The starting design is an antibody Fv with no reliably placed position on its target, archaeal large ribosomal subunit protein uL23. All structures here are models, and every effect on binding is computed from them rather than measured.

Target: MALIKYPITTEKAIGMIELQNKIVFVVDKSATKPGVKEEVEKTFGVKVAQVNILITPKGQKRAYVKLAKGFSADEVAAKMGVA

Starting design: VH: EVQLLESGGGLVQPGGSLRLSCAASGFTFSNNNMGWVRQAPGKGLEWVSSINIFGDIIYYADSVKGRFTISRDNSKNTLYLQMNSLRAEDTAVYYCAKGSFYRRHWYFSYWGQGTLVTVSS VL: DIQMTQSPSSLSASVGDRVTITCRASQYIRSGLNWYQQKPGKAPKLLIYSASRLQSGVPSRFSGSGSGTDFTLTISSLQPEDFATYYCQQGYTSSSTFGQGTKVEIK

Predicted structure:
Amino acid sequence: MALIKYPITTEKAIGMIELQNKIVFVVDKSATKPGVKEEVEKTFGVKVAQVNILITPKGQKRAYVKLAKGFSADEVAAKMGVA
Amino acid sequence: EVQLLESGGGLVQPGGSLRLSCAASGFTFSNNNMGWVRQAPGKGLEWVSSINIFGDIIYYADSVKGRFTISRDNSKNTLYLQMNSLRAEDTAVYYCAKGSFYRRHWYFSYWGQGTLVTVSS
Amino acid sequence: DIQMTQSPSSLSASVGDRVTITCRASQYIRSGLNWYQQKPGKAPKLLIYSASRLQSGVPSRFSGSGSGTDFTLTISSLQPEDFATYYCQQGYTSSSTFGQGTKVEIK
Repeated sequence: MALIKYPITTEKAIGMIELQNKIVFVVDKSATKPGVKEEVEKTFGVKVAQVNILITPKGQKRAYVKLAKGFSADEVAAKMGVA
Repeated sequence: EVQLLESGGGLVQPGGSLRLSCAASGFTFSNNNMGWVRQAPGKGLEWVSSINIFGDIIYYADSVKGRFTISRDNSKNTLYLQMNSLRAEDTAVYYCAKGSFYRRHWYFSYWGQGTLVTVSS
Repeated sequence: DIQMTQSPSSLSASVGDRVTITCRASQYIRSGLNWYQQKPGKAPKLLIYSASRLQSGVPSRFSGSGSGTDFTLTISSLQPEDFATYYCQQGYTSSSTFGQGTKVEIK
């Protein structure tokens, strides 16, 4: 994966997986919304409905990735781990 | 059509080694977690190992930990099982299986035909 | 580890019979229970995943039910091609486990 570094696994982020069908990634500084969408879809075999990017006060770039109907953020999380 | 083709089985003495391969086609190998399941002659199924899409998260059954190593090469669509320090109780048909998820639960959606490993003095 | 116990170990039934096989988990596994069919000399084939979901291409006479620790596979009208051994498997934890199998023989 060129743009995606690792998922955020805080209690709040896990809640987004379950309640909002969203997974949050730390991404490279060069990441764009279309770039993240393409990489997530290709890497995990899913469809992405929306990507929002923000930069934290510390300068970390994060991507909030909402999956399309028929695909789940649980699936993406499981594919990054095995469970 | 999903196809999984195991190879590398054979006869080996106790303490020996074998490397199993599983060639995958008919699906995007790099998007799918994979596993090995074995079956001793006349016995039931035993899960052996699972590996995630990146090859960096791996689980083993207690019976094989420290002796077996699962790996994958996504550029070659191939899953591997390196089996070291083989014992008679490792004698089994070894199946390659495609892992799938539904609502945080694993299942093995497609299976190869298996390759026989016989460990005998 | 989660132990999976199948009942019965074997059974004999006639074509057209309703057959039930049970699987009990040693601890709670939600709906993380799968069923496989294996014919002699062949690889296992997935029938049911997540307790009750039919795999594509599996005849509708197969159904699964249960949640928590107690699960059932039902064949509503047994056919000659259903002569096989059936395994349950929990996919709830990373260290998956199989039941010991149930052999179904046709009279």

Residues are numbered sequentially along each chain, without an antibody numbering scheme.

The first design makes the heavy-chain swap Phe101→Pro in CDR-H3 and ranks lower than the start. Proline removes an aromatic ring and restricts the backbone, but neither version docks convincingly, so no lost contact can be blamed.

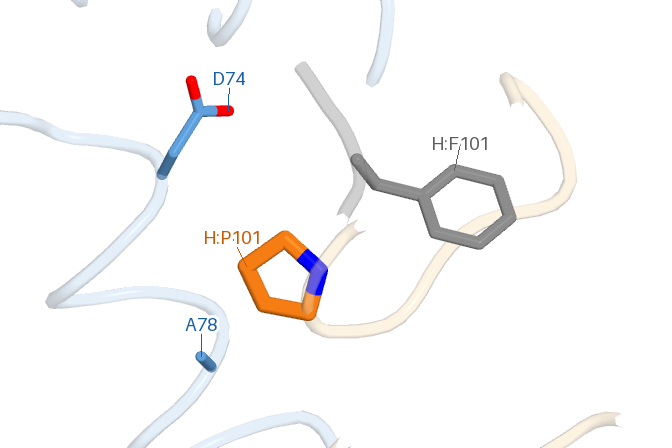
Heavy-chain Phe101→Pro near target Asp74 and Ala78, with the old binder laid onto the new pose, the old side chain gray, the new one orange and target residues blue. Only one of the repeated predictions is pictured each time, with dashes for its possible hydrogen bonds; the description keeps to bonds found in a majority of the models.

Heavy-chain Phe54→Tyr, in CDR-H2, underperforms the start in silico. The added hydroxyl makes the ring's tip polar, which could be costly in a greasy setting, though the pose remains too uncertain to tell.

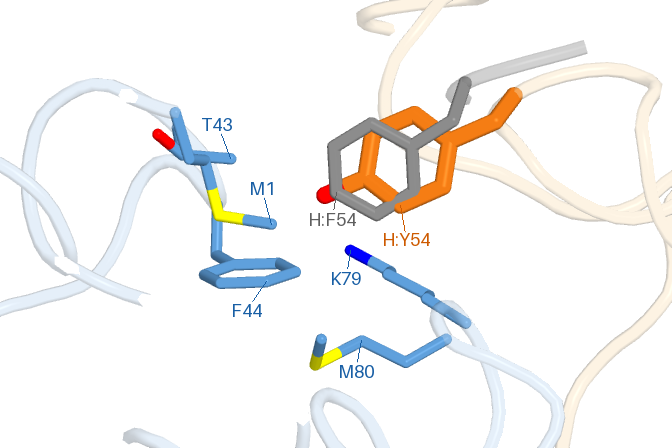
Heavy-chain Phe54→Tyr with target Met1, Thr43, Phe44, Lys79 and Met80.

Heavy-chain Asn52→Gln, in the same loop, is disfavored by the calculation. The amide survives but reaches one carbon farther, and the Fv still finds no settled position.

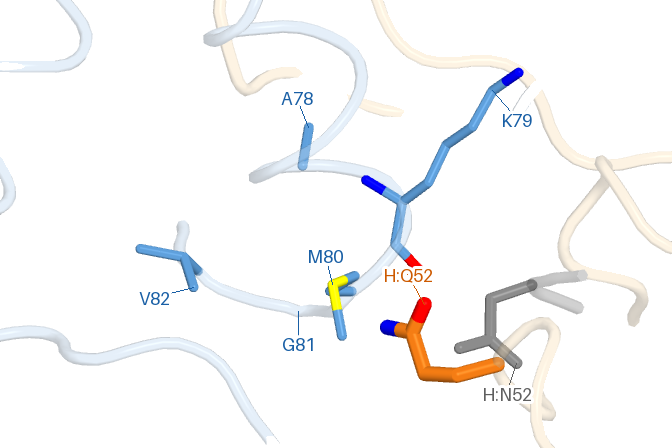
Heavy-chain Asn52→Gln beside target residues Ala78 to Val82.

With heavy-chain Ile51→Leu/Phe101→Thr, predicted affinity falls. One swap shifts a branch point in CDR-H2, and the other puts a small polar group in place of the CDR-H3 ring. Their effects cannot be separated.

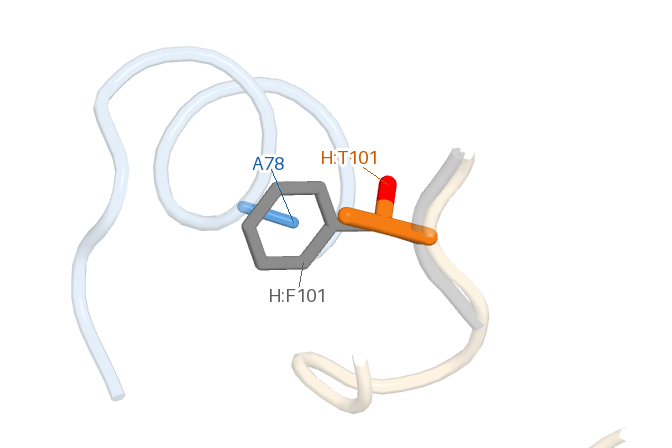
Heavy-chain Phe101→Thr near target Ala78, with the old binder superposed on the new pose.

Heavy-chain Phe101→Asn is inferior to the start by the score. Like proline and threonine, asparagine offers less nonpolar surface than phenylalanine. That suggests the ring is useful, although there is no dependable pose to show how.

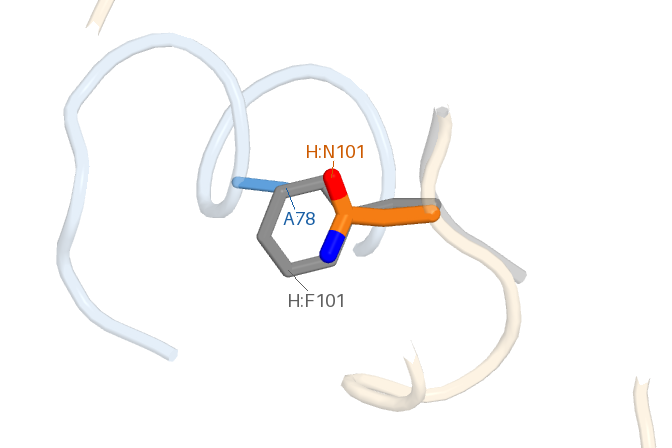
Heavy-chain Phe101→Asn near target Ala78, with the old binder overlaid on the new pose.

Heavy-chain Asn33→Ile/Phe54→Leu ranks lower than the start. Both the CDR-H1 amide and the CDR-H2 ring become aliphatic, and the docking stays unresolved.

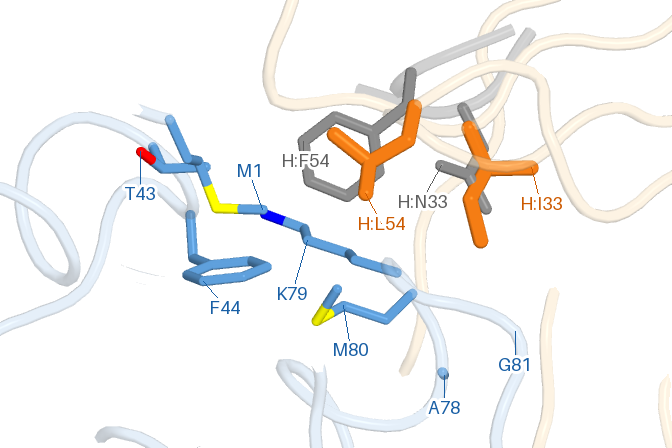
Heavy-chain Asn33→Ile/Phe54→Leu with target Met1, Thr43, Phe44 and Ala78 to Gly81.

Heavy-chain Asn52→Asp underperforms in silico, again without a defined pose. Aspartate keeps the shape but trades a hydrogen-bond donor for a negative charge. Taken with the glutamine result, this hints that both length and amide chemistry matter here.

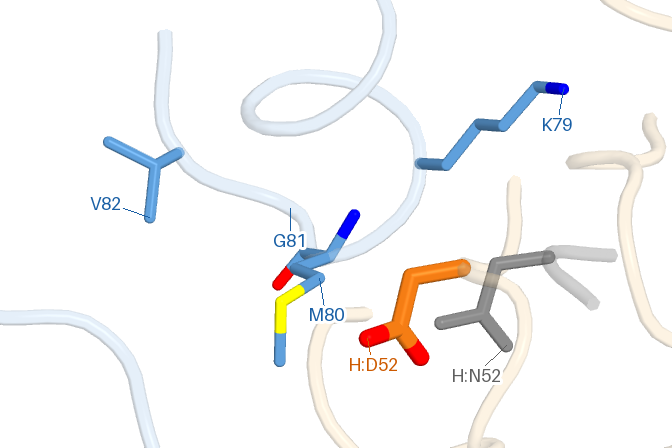
Heavy-chain Asn52→Asp beside target residues Lys79 to Val82.

The calculation disfavors heavy-chain Ser50→His. A ring at the base of CDR-H2 might crowd its neighbors, but there are no trustworthy contacts to check that against.

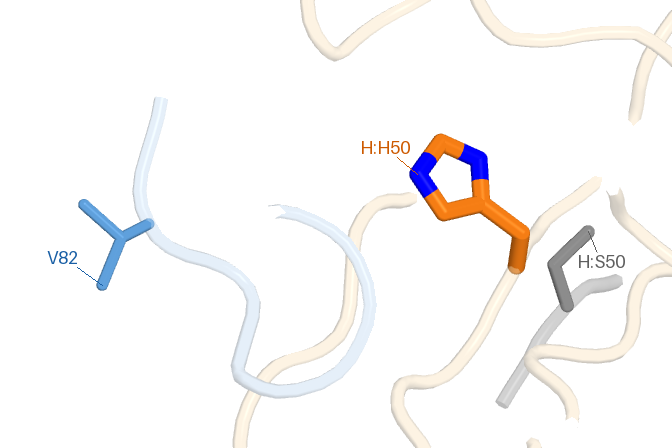
Heavy-chain Ser50→His near target Val82.

For heavy-chain Asn33→Phe/Ile53→Glu, predicted affinity falls. CDR-H1 gains bulk while CDR-H2 exchanges a hydrophobic side chain for an acid, and either could be responsible. The start, still unplaced, remains the best design so far.

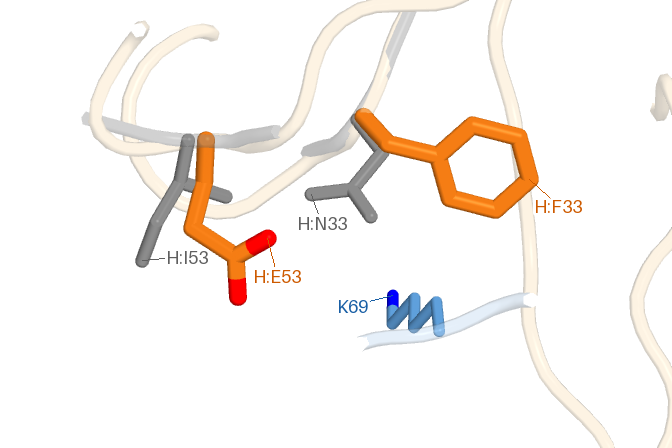
Heavy-chain Asn33→Phe/Ile53→Glu near target Lys69, with the old binder laid onto the new pose.

Heavy-chain Ile58→Thr, in CDR-H2, ranks far higher than the start and becomes the best design so far. The Fv now takes up a defined position, yet Thr58 makes no persistent contact with the target, so its own contacts do not explain the gain. A smaller, more polar side chain that keeps the β-branch may let the loop sit differently. Thr58 is carried forward.

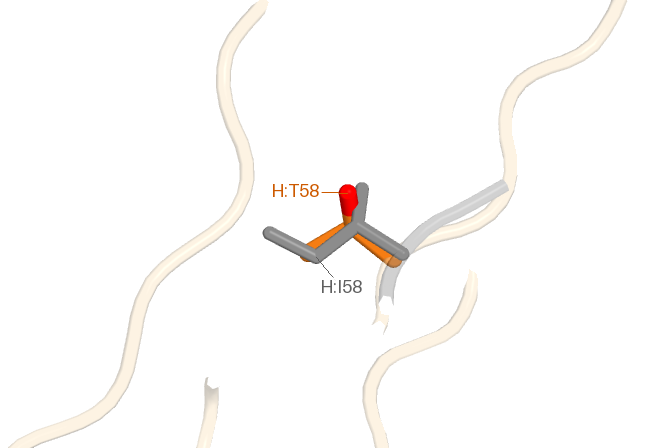
Heavy-chain Ile58→Thr, with no target residue close enough to draw.

Heavy-chain Asn31→Lys/Trp106→Glu is far inferior by the score to the Thr58 design. Before the swaps, Asn31 in CDR-H1 hydrogen-bonds to the backbone of target Lys42 and Thr43 and rests against Phe44 and Gly45, while its own backbone bonds to target Lys79. Trp106 in CDR-H3 covers target Ala78. Afterward the pose is no longer dependable. A long cation may fit poorly beside Lys42, and glutamate is a poor cover for a methyl group, but the two costs cannot be told apart.

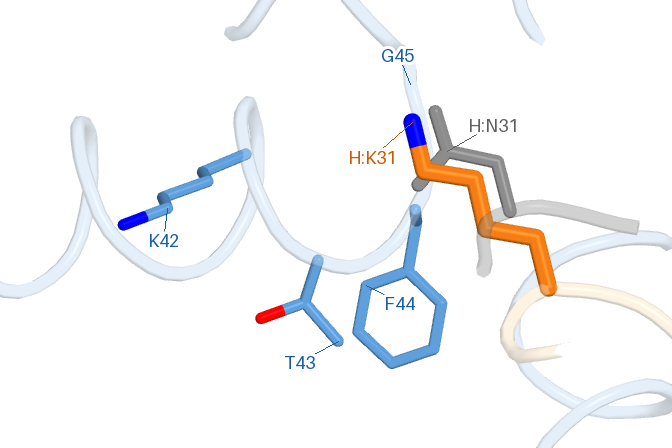
Heavy-chain Asn31→Lys beside target Lys42, Thr43, Phe44 and Gly45.

Heavy-chain Asn33→Gln/Phe54→Val ranks far lower than the best design so far. Asn33 only grazes target Lys79, whereas Phe54 nestles against target Met1, Thr43, Phe44 and Met80, a largely hydrophobic patch. With both changed, the docking becomes uncertain. Valine is plausibly too small to span that patch, though the longer glutamine may also interfere.

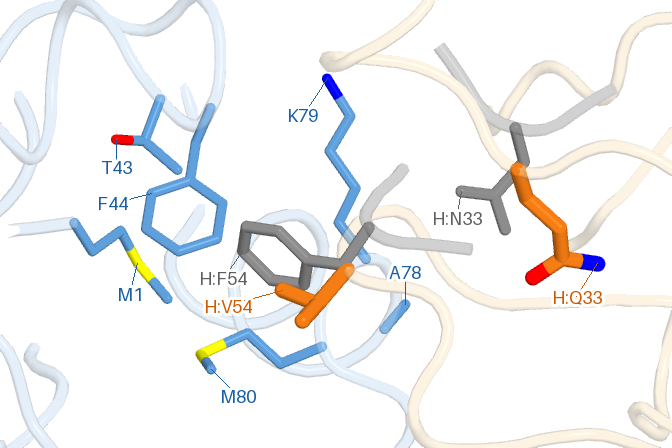
Heavy-chain Asn33→Gln/Phe54→Val with target Met1, Thr43, Phe44, Ala78, Lys79 and Met80.

Heavy-chain Asn31→Thr leaves predicted affinity about unchanged. Threonine gives up the hydrogen bonds to target Lys42 and Thr43 but keeps the packing on Phe44 and Gly45 and the backbone bond to Lys79. Elsewhere, heavy-chain Arg104 gains a salt bridge with target Asp74, which may offset the loss. The swap is not kept at this step.

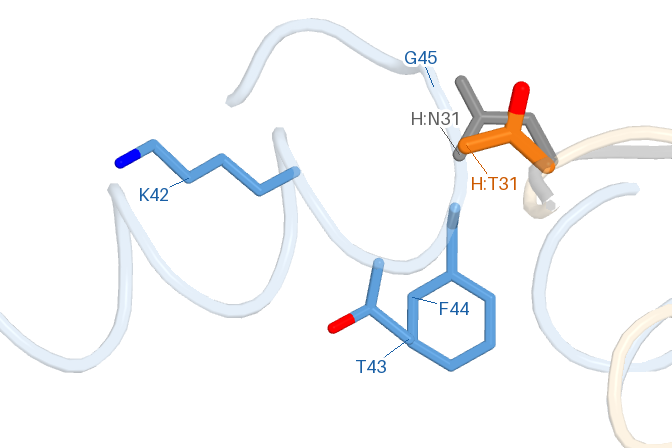
Heavy-chain Asn31→Thr beside target Lys42, Thr43, Phe44 and Gly45.

Heavy-chain Asn31→Thr/light-chain Ser94→Asn outperforms the Thr58 design in silico, and both swaps are carried forward. Thr31 keeps and loses the same contacts as before, while heavy-chain Arg104 now forms a salt bridge with target Glu18. Since Thr31 alone is neutral, the gain appears to need Asn94, by itself or in combination. Neither serine nor asparagine at this CDR-L3 position holds a contact with the target, so the effect is presumably indirect, perhaps through the neighboring heavy-chain CDR-H3.

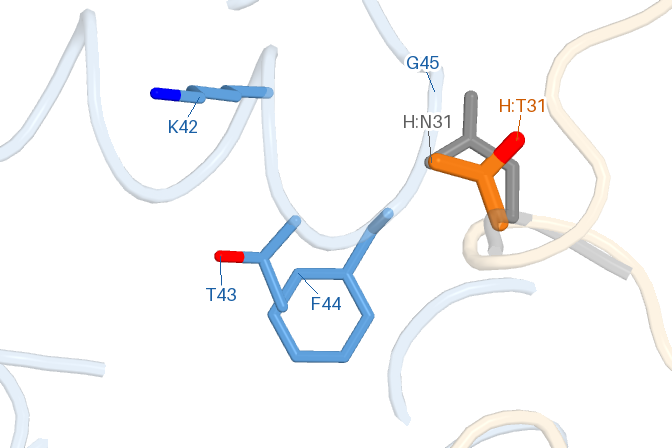
Heavy-chain Asn31→Thr, from the paired swap, with target Lys42, Thr43, Phe44 and Gly45.

Heavy-chain Arg104→Lys, in CDR-H3, is favored by the calculation and joins the best design so far. Arginine forms a salt bridge with target Glu18 but merely leans on Asp74, whereas lysine pairs with both acids. The charge is the same, so the likely advantage is geometric, with the compact ammonium group fitting between the two carboxylates.

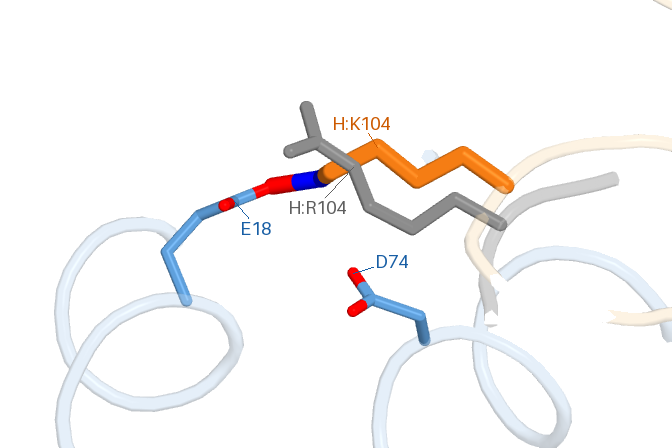
Heavy-chain Arg104→Lys with target Glu18 and Asp74.

With heavy-chain Thr31→Ile/Phe54→Ile, predicted affinity falls sharply from that of the Lys104 design. The contacts of Thr31 with target Phe44, Gly45 and Lys79, and of Phe54 with the patch around Met80, give way to an uncertain pose. Isoleucine removes a hydroxyl at one site and a broad, flat ring at the other. Every design that replaces Phe54 ranks lower, which suggests the ring matters, although only the tyrosine swap tests that position alone.

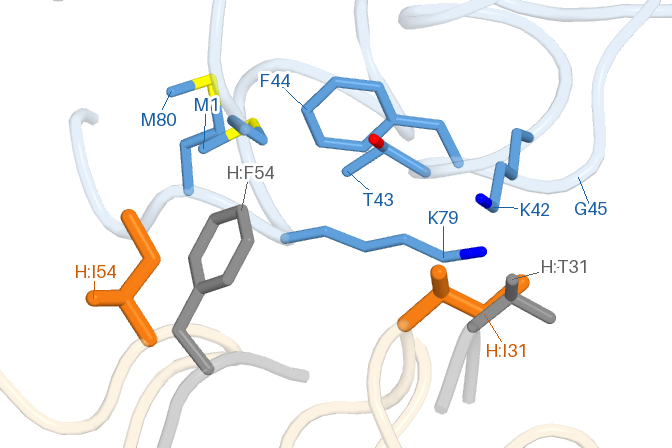
Heavy-chain Thr31→Ile/Phe54→Ile with target Met1, Lys42 to Gly45, Lys79 and Met80.

The best design overall combines heavy-chain Asn31→Thr/Ile58→Thr/Arg104→Lys with light-chain Ser94→Asn. It ranks far higher than the start, and its interface is modeled with confidence.

Final design: VH: EVQLLESGGGLVQPGGSLRLSCAASGFTFSTNNMGWVRQAPGKGLEWVSSINIFGDITYYADSVKGRFTISRDNSKNTLYLQMNSLRAEDTAVYYCAKGSFYRKHWYFSYWGQGTLVTVSS VL: DIQMTQSPSSLSASVGDRVTITCRASQYIRSGLNWYQQKPGKAPKLLIYSASRLQSGVPSRFSGSGSGTDFTLTISSLQPEDFATYYCQQGYTNSSTFGQGTKVEIK

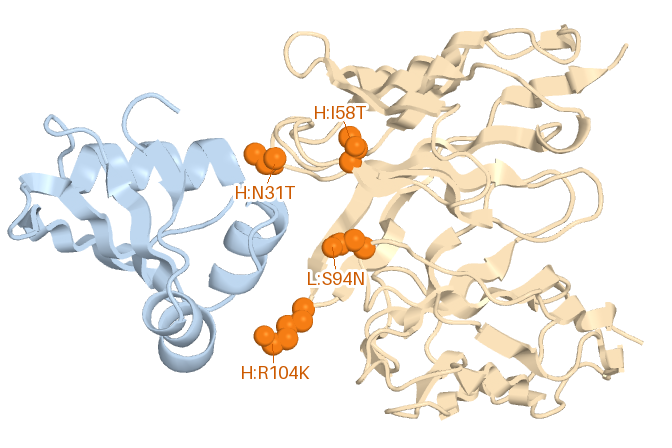
The whole final complex, with the target pale blue, the binder pale orange and the side chains that differ from the start as orange spheres.

On this target, the predictions favor a heavy-chain interface built on hydrophobic packing, backbone hydrogen bonds and a well-placed positive charge. In CDR-H2, Phe54 supplies a nonpolar ring for target Met1, Thr43, Phe44 and Met80, and Ile53 adds packing against Thr43, Phe44 and Lys79. Asn52 bonds to the backbone of target Lys79, where a short, neutral amide seems preferred. Heavy-chain position 31 suits a small polar residue, threonine or asparagine, against target Phe44 and Gly45. In CDR-H3, aromatic Phe101 lies across target Asp74, Glu75 and Ala78, Trp106 also covers Ala78, and lysine is favored over arginine at 104 for bridging Glu18 and Asp74. Away from direct contact, the models prefer heavy-chain Thr58 and, alongside Thr31, light-chain Asn94.

The calculations argue against replacing the heavy-chain rings at 54 and 101, lengthening or charging Asn52, and putting histidine at 50. More tentatively, since these occur only in paired swaps, they disfavor lysine or isoleucine at heavy-chain 31, larger residues at 33, and acids at 53 or 106.